A methionine midway along a long helix marks this site on ZapA, a cell division protein from Leptospiraceae. Leucines and isoleucines surround it, and lysines, arginines and acidic residues line the edges. The starting design, a 63-residue minibinder, laid two helices joined by a short loop across this surface. Every structure and outcome here is a computer prediction of the interface, and none was measured in a laboratory.

Target sequence: MGRTVIPYSRQMQYIESSLGQYRRGLRKPDQEIFDELIRTAKLQVQAGVMASSPYPIDIMLLTMMIDLKKEILRLKKETETLRNQE

Starting binder: SRVRARIRRIRRVLRSFRVAARLARYMGASPVVNRLVRSITEDADEVDRNLEEIDEALEAEAQ

Co-folded model of the target and the binder:
Amino acid sequence: MGRTVIPYSRQMQYIESSLGQYRRGLRKPDQEIFDELIRTAKLQVQAGVMASSPYPIDIMLLTMMIDLKKEILRLKKETETLRNQE
Amino acid sequence: SRVRARIRRIRRVLRSFRVAARLARYMGASPVVNRLVRSITEDADEVDRNLEEIDEALEAEAQ
Repeated sequence: MGRTVIPYSRQMQYIESSLGQYRRGLRKPDQEIFDELIRTAKLQVQAGVMASSPYPIDIMLLTMMIDLKKEILRLKKETETLRNQE
Repeated sequence: SRVRARIRRIRRVLRSFRVAARLARYMGASPVVNRLVRSITEDADEVDRNLEEIDEALEAEAQ
């Protein structure tokens, strides 16, 4: 019976629960960043994708990294422009 | 001060990436995720180098 689909809300509860001790081990400023990263990933991940995937944690991480890649590429261009203006 | 405010915001994004990368490592991310983390690290290192040059330029102007 390995074909049971776990609802998105239950998968997200499991992920957040399993990371509780990890989160408490972070410095306070990093805890705030961690919370923001998790919240943003939850908003961006489609519930259907996570519900049908055997790897919900990996999908969450991938979503997180795609968002960061886009933002850091934008910052690379921005800092090149700032560097050249000086 | 506007440039310094922009630098602070940019460094916050870099810090966010470092937290996310550490989380990915802790959770045993797949090869696809790890390859993406390495790609972002290269870009983030370039951003850091650009910020160092901007900081040096700002300090030279202050002297």

Each round mutated the incumbent, the best design up to that point, and was compared with it.

Round 1 made E53D in the binder's second helix, where Glu53 lay against the target's Arg83 and formed a salt bridge with it. The mutation was expected to leave the strength of the complex about unchanged, and the starting design stayed the incumbent. Aspartate is one carbon shorter but carries the same charge, and it kept both the contact and the bridge.

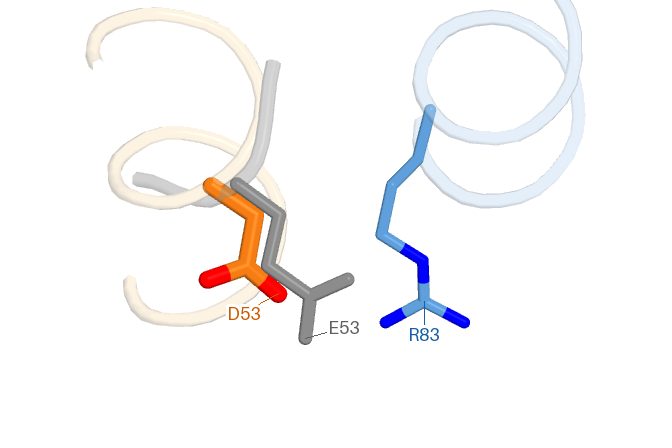
E53D beside the target's Arg83, with the old side chain in gray, the new one in orange and target residues in blue. Dashes in these pictures mark polar contacts in a single prediction; a bond that most other predictions lack is treated as absent in the text.

Round 2 combined L36I and V37A in the second helix. Leu36 had rested against the target's Met65, Ile66 and Lys69, and Val37 against Met65. The double mutant was predicted to bind far less avidly than the incumbent and was dropped. Ile36 reached only Met65, which Ala37 merely grazed and the binder's Phe17 no longer met. The binder's Ser30 also lost its backbone hydrogen bond to the target's Asp58. Thinner packing around the methionine may have been responsible, though the two mutations could not be judged separately.

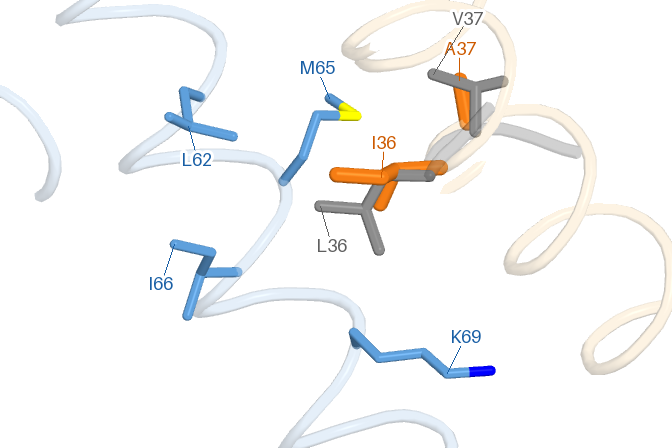
L36I and V37A with the target's Leu62, Met65, Ile66 and Lys69.

Round 3 paired V19N with R22Y in the first helix. Val19 had nestled among the target's Asp30, Ile33, Phe34 and Leu37, while Arg22 only brushed the target's Tyr22 and Leu26. Versus the incumbent, predicted binding was far worse, and the pair was discarded. The mutant could not be placed reliably on the target, so its contacts were unknown. A polar amide in a largely greasy pocket was a plausible cause, but the bulky tyrosine may have contributed.

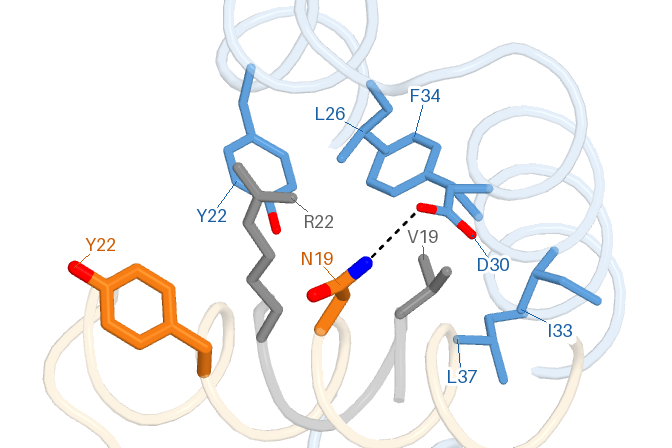
V19N and R22Y with the target's Tyr22, Leu26, Asp30, Ile33, Phe34 and Leu37.

Round 4 brought Y26F and D43H. Tyr26, late in the first helix, had leaned on the target's Leu19 and Tyr22, and Asp43, in the second, had formed salt bridges with the target's Lys69 and Lys76. With both mutations made, computed affinity was roughly preserved, and the incumbent stood. Phe26 held on to Tyr22, while His43 met the target's Leu73 and hydrogen-bonded to Lys76. These new contacts may have offset the lost bridges, or the bridges may have been worth little.

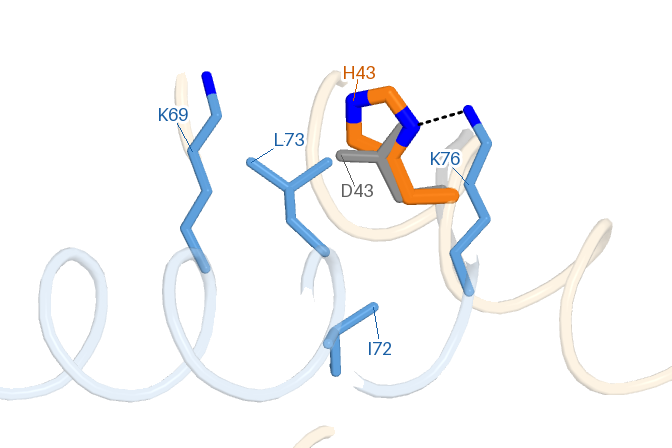
D43H with the target's Lys69, Ile72, Leu73 and Lys76.

Round 5 tested A29P and L36E. Ala29, in the loop, had only skimmed the target's Asp58 and Leu61, whereas Leu36 covered Met65, Ile66 and Lys69. The pair was expected to make little difference to the complex and was not kept. Pro29 settled against Leu61, and Glu36 traded its packing for a salt bridge to Lys69, which the binder's Ser39 and Asp43 released. The binder's Phe17 again left Met65. Neither that contact nor a leucine at position 36 therefore seemed indispensable, at least alongside the proline.

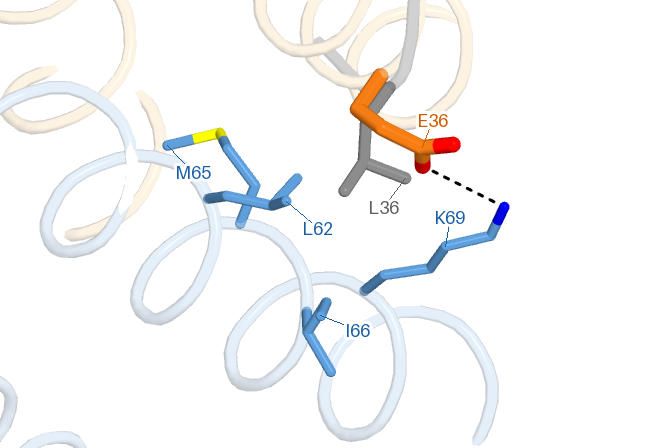
L36E with the target's Leu62, Met65, Ile66 and Lys69.

Round 6 made R22G alone, removing a first-helix side chain that had only glancing contact with the target's Tyr22 and Leu26. The mutant was predicted to bind more avidly and became the incumbent. Gly22 itself hardly met Tyr22, but the binder's neighboring Leu23 gained a backbone hydrogen bond to that residue. The binder's Tyr26 and Met27 slid off the target's Leu19 and Leu61, respectively. Glycine usually destabilizes a helix, yet here losing a long side chain may have let the backbone approach the target's tyrosine.

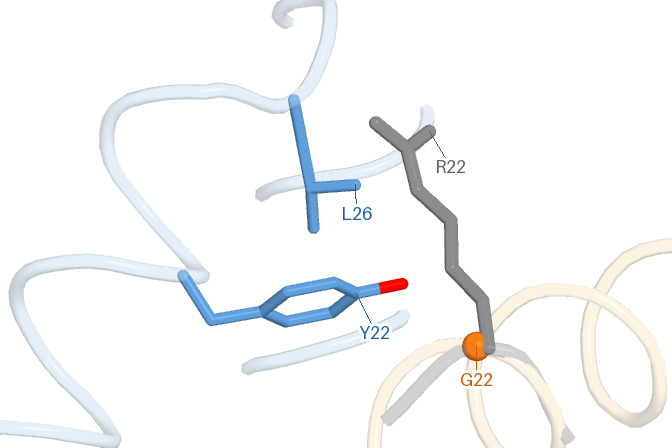
R22G with the target's Tyr22 and Leu26.

Round 7 added R12H and A20G to the first helix. Arg12 had formed a salt bridge with the target's Glu36, and Ala20 had lightly touched Leu37, Met65 and Leu68. Versus the incumbent, the pair bound worse in the prediction and was set aside. His12 lay against the target's Ile33 without the bridge, and Gly20 made only faint contacts. The lost charge pair, a helix loosened by another glycine, or both could have accounted for the decline.

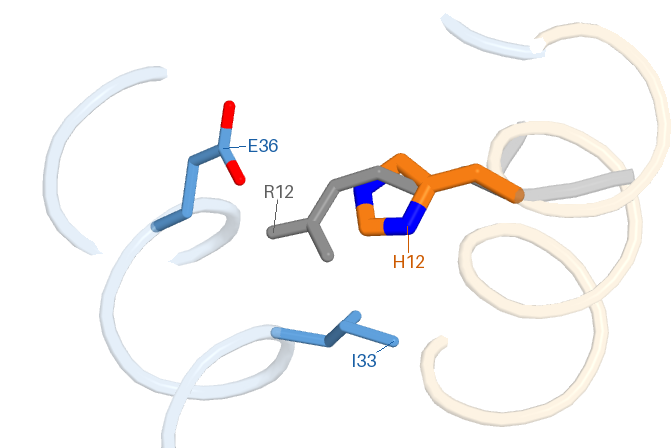
R12H with the target's Ile33 and Glu36.

Round 8 tried A24I at a first-helix position where a lone methyl group sat against the target's Leu61. With this mutation, modelled affinity fell sharply, so the alanine stayed. Ile24 reached both Leu61 and Met65, but the binder's Phe17 lost Met65 and its Ser30 lost its hydrogen bonds to the target's Asp58. The branched side chain probably acted as a wedge in a space suited to alanine, gaining contact for itself at the expense of other residues.

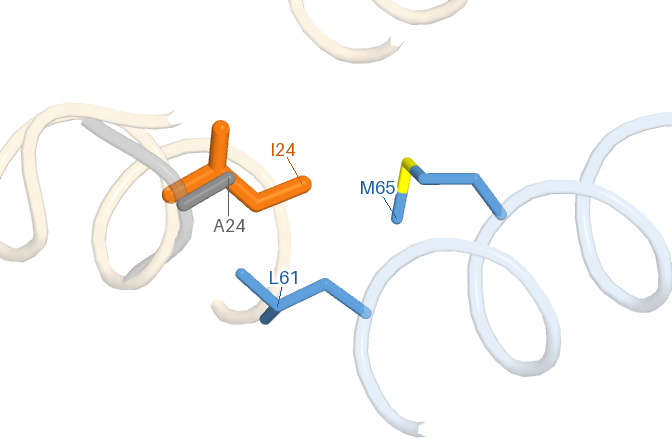
A24I with the target's Leu61 and Met65.

Round 9 joined L51I and E61F in the second helix. Leu51 had touched the target's Thr79, and Glu61, near the binder's end, had sat close to the like-charged Glu86 of the target. The mutations were expected to leave the complex about as strong as before, and neither was retained. Ile51 still met Thr79, while Phe61 found no lasting partner. Any repulsion between the glutamates was probably minor at these exposed chain ends.

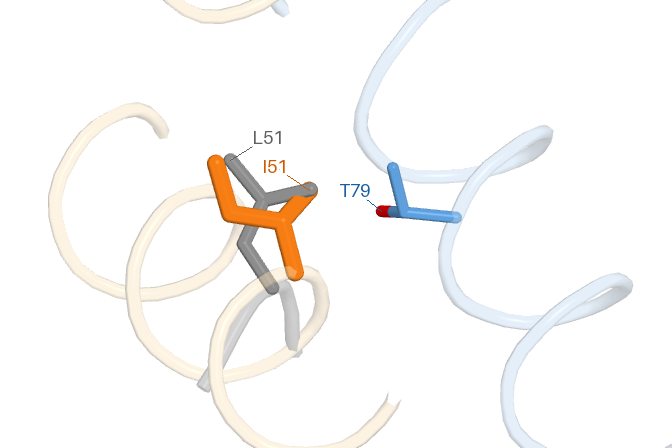
L51I with the target's Thr79.

Round 10 returned to Leu51 and its contact with the target's Thr79, this time with L51K. The mutant was predicted to bind much as the incumbent did and did not replace it. Lys51 made no persistent contact with the target. Since leucine, isoleucine and lysine all served about equally, this position seemed to contribute little.

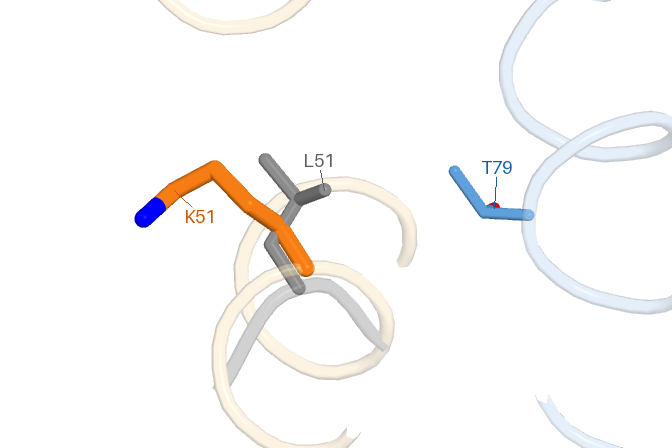
L51K with the target's Thr79.

Round 11 introduced V13D in the first helix, where Val13 lay against the target's Glu71 and Leu75. Versus the incumbent, computed binding was far worse, and the valine remained. Asp13 scarcely reached Leu75, and the binder's Phe17 shifted from Met65 toward Glu71 and Leu75. The binder's Arg12 lost its bridge to Glu36, and its Ala24 lost Leu61. A carboxylate between a leucine and another acid would be costly to bury and subject to repulsion, which likely displaced the helix.

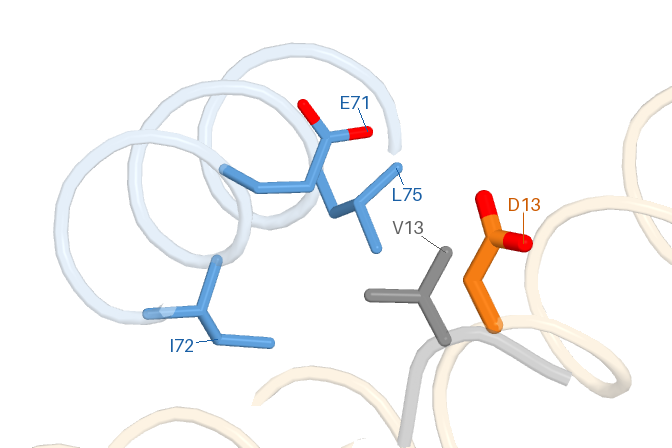
V13D with the target's Glu71, Ile72 and Leu75.

Round 12 made E53R, reversing the charge of the glutamate that bridged to the target's Arg83. With this mutation, predicted affinity was essentially preserved, and the incumbent carried on. Arg53 still lay against Arg83, now placing two positive charges together. Taken with round 1, this suggested that the salt bridge mattered little, perhaps because water screened the charges at this edge of the site.

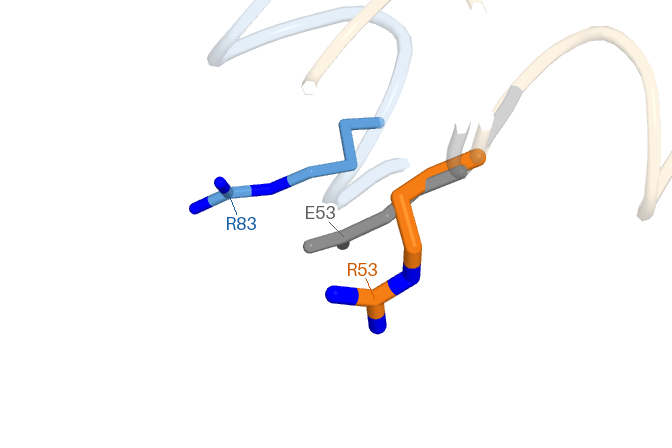
E53R with the target's Arg83.

Round 13 combined S16A and V19I in the first helix. Ser16 had just grazed the target's Ile33 and Leu37. Val19 had sat among Asp30, Ile33, Phe34 and Leu37, with a backbone hydrogen bond to the target's Tyr22. The pair was expected to strengthen the complex, and both mutations joined R22G in a new incumbent. Ala16 now rested on Leu37, and Ile19 kept all of the valine's partners. Alanine favors helices and suits a nonpolar neighbor, while isoleucine may have filled the pocket more fully, but neither was tested alone.

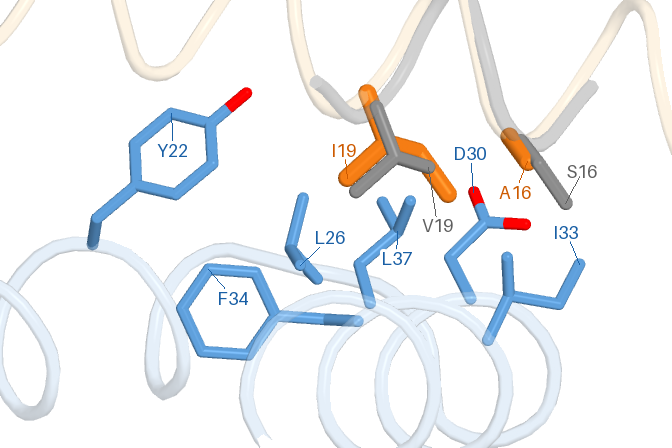
S16A and V19I with the target's Tyr22, Leu26, Asp30, Ile33, Phe34 and Leu37.

Round 14 tried Y26F by itself. By then the binder's Tyr26 lay against the target's Ser18 and Tyr22 and hydrogen-bonded to Gln21. The mutant was predicted to bind about as avidly as the incumbent, so the tyrosine was retained. Phe26 lost the hydrogen bond but touched the same residues. In line with round 4, the hydroxyl appeared dispensable as long as the ring remained.

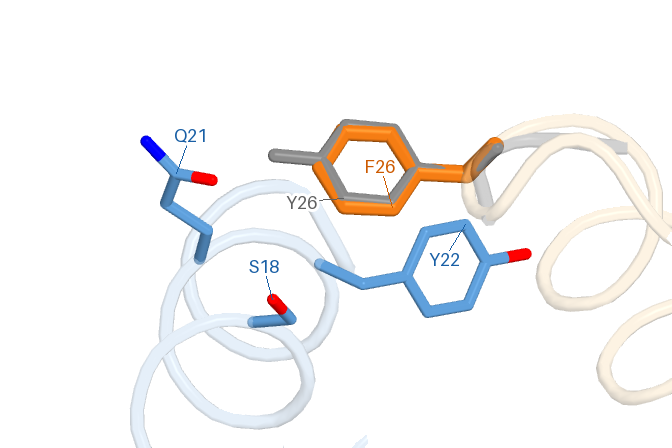
Y26F with the target's Ser18, Gln21 and Tyr22.

Round 15 made R6K near the start of the first helix, where Arg6 contacted the target's Glu78 and formed a salt bridge with it. Versus the incumbent, modelled binding was about equal, and the mutation was not adopted. Lys6 only brushed Glu78 and Leu82, and the bridge was gone. This looked like another peripheral charge pair of little value.

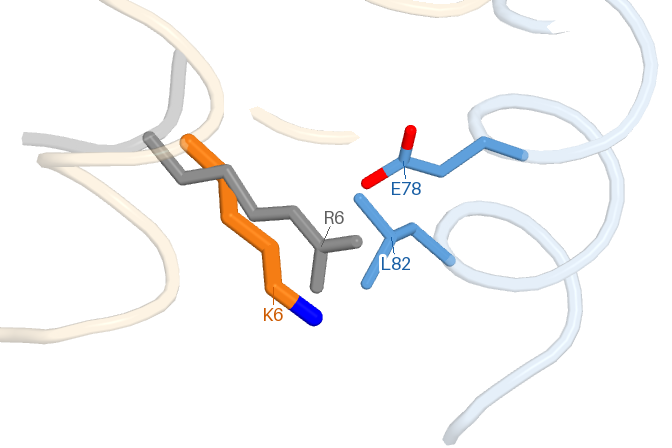
R6K with the target's Glu78 and Leu82.

Round 16 tested A44V in the second helix, where Ala44 faced the target's Ile72. With the larger side chain, computed affinity held roughly steady, and the incumbent was unchanged. Val44 still touched Ile72, which gained the binder's Ile40 as a neighbor but lost its Phe17. The extra bulk seemed to redistribute the packing without improving it.

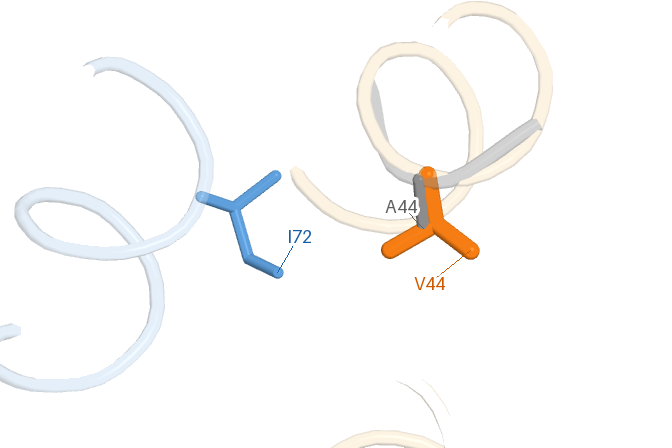
A44V with the target's Ile72.

Round 17 put V13Y and A24F into the first helix. Val13 had rested on the target's Glu71 and Leu75, and Ala24 on Leu61. The pair was expected to weaken the complex greatly and was rejected. Tyr13 extended to the target's Leu68 and Ile72, and Phe24 to Met64, Met65 and Leu68. Meanwhile, the binder's Phe17 lost Met65 and Ile72, and its Ile19 lost Leu37. The rings probably propped the helix away from its seat. Crowding at position 24 would fit round 8, leaving the tyrosine's share uncertain.

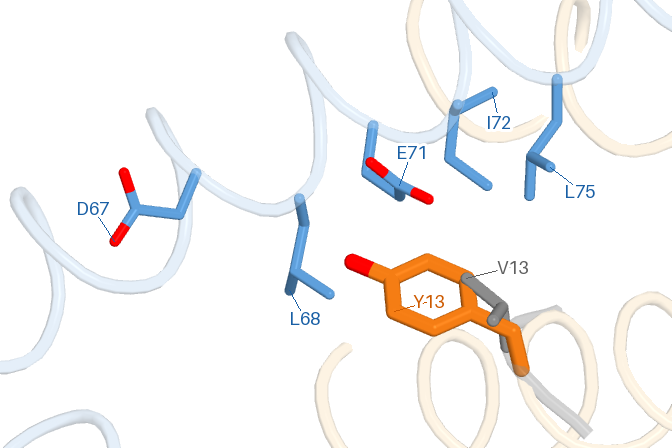
V13Y with the target's Asp67, Leu68, Glu71, Ile72 and Leu75.

The best design overall was the incumbent from round 13, carrying S16A, V19I and R22G. It was predicted to bind far better than the starting design, with a confidently modelled interface.

Final binder: SRVRARIRRIRRVLRAFRIAAGLARYMGASPVVNRLVRSITEDADEVDRNLEEIDEALEAEAQ

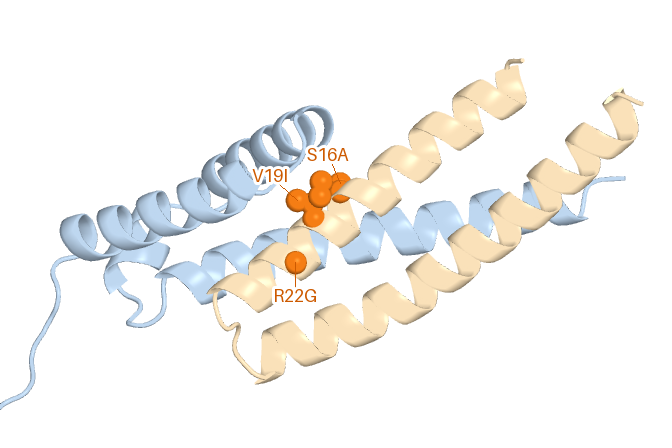
The whole final complex, with the target in pale blue, the binder in pale orange and the side chains that differ from the start as orange spheres.

For this target, the predictions favored a closely fitted, nonpolar face on the binder's first helix. That meant valine at 13 against the target's Leu75, alanine at 16 and isoleucine at 19 around Leu37, and alanine at 24 against Leu61. Glycine at 22 was preferred beside the target's Tyr22, and either tyrosine or phenylalanine served at 26. The binder's Phe17 and Leu23, and the Ser30 hydrogen bonds to the target's Asp58, were central to the modelled interface, although these residues were never mutated. On the second helix, the binder's Val37 and Ile40 helped cover the target's Met65.

The predictions argued against an acid at 13 and added bulk at 24. Less certainly, because these came in pairs, they disfavored a polar residue at 19, a large ring at 13 or 22, a smaller side chain at 37, and giving up Arg12 and Ala20. Binder positions 6, 43, 44, 51, 53 and 61 tolerated the substitutions tried, so a snug fit along the first helix appeared to count for more than charge pairs at the far end of the site.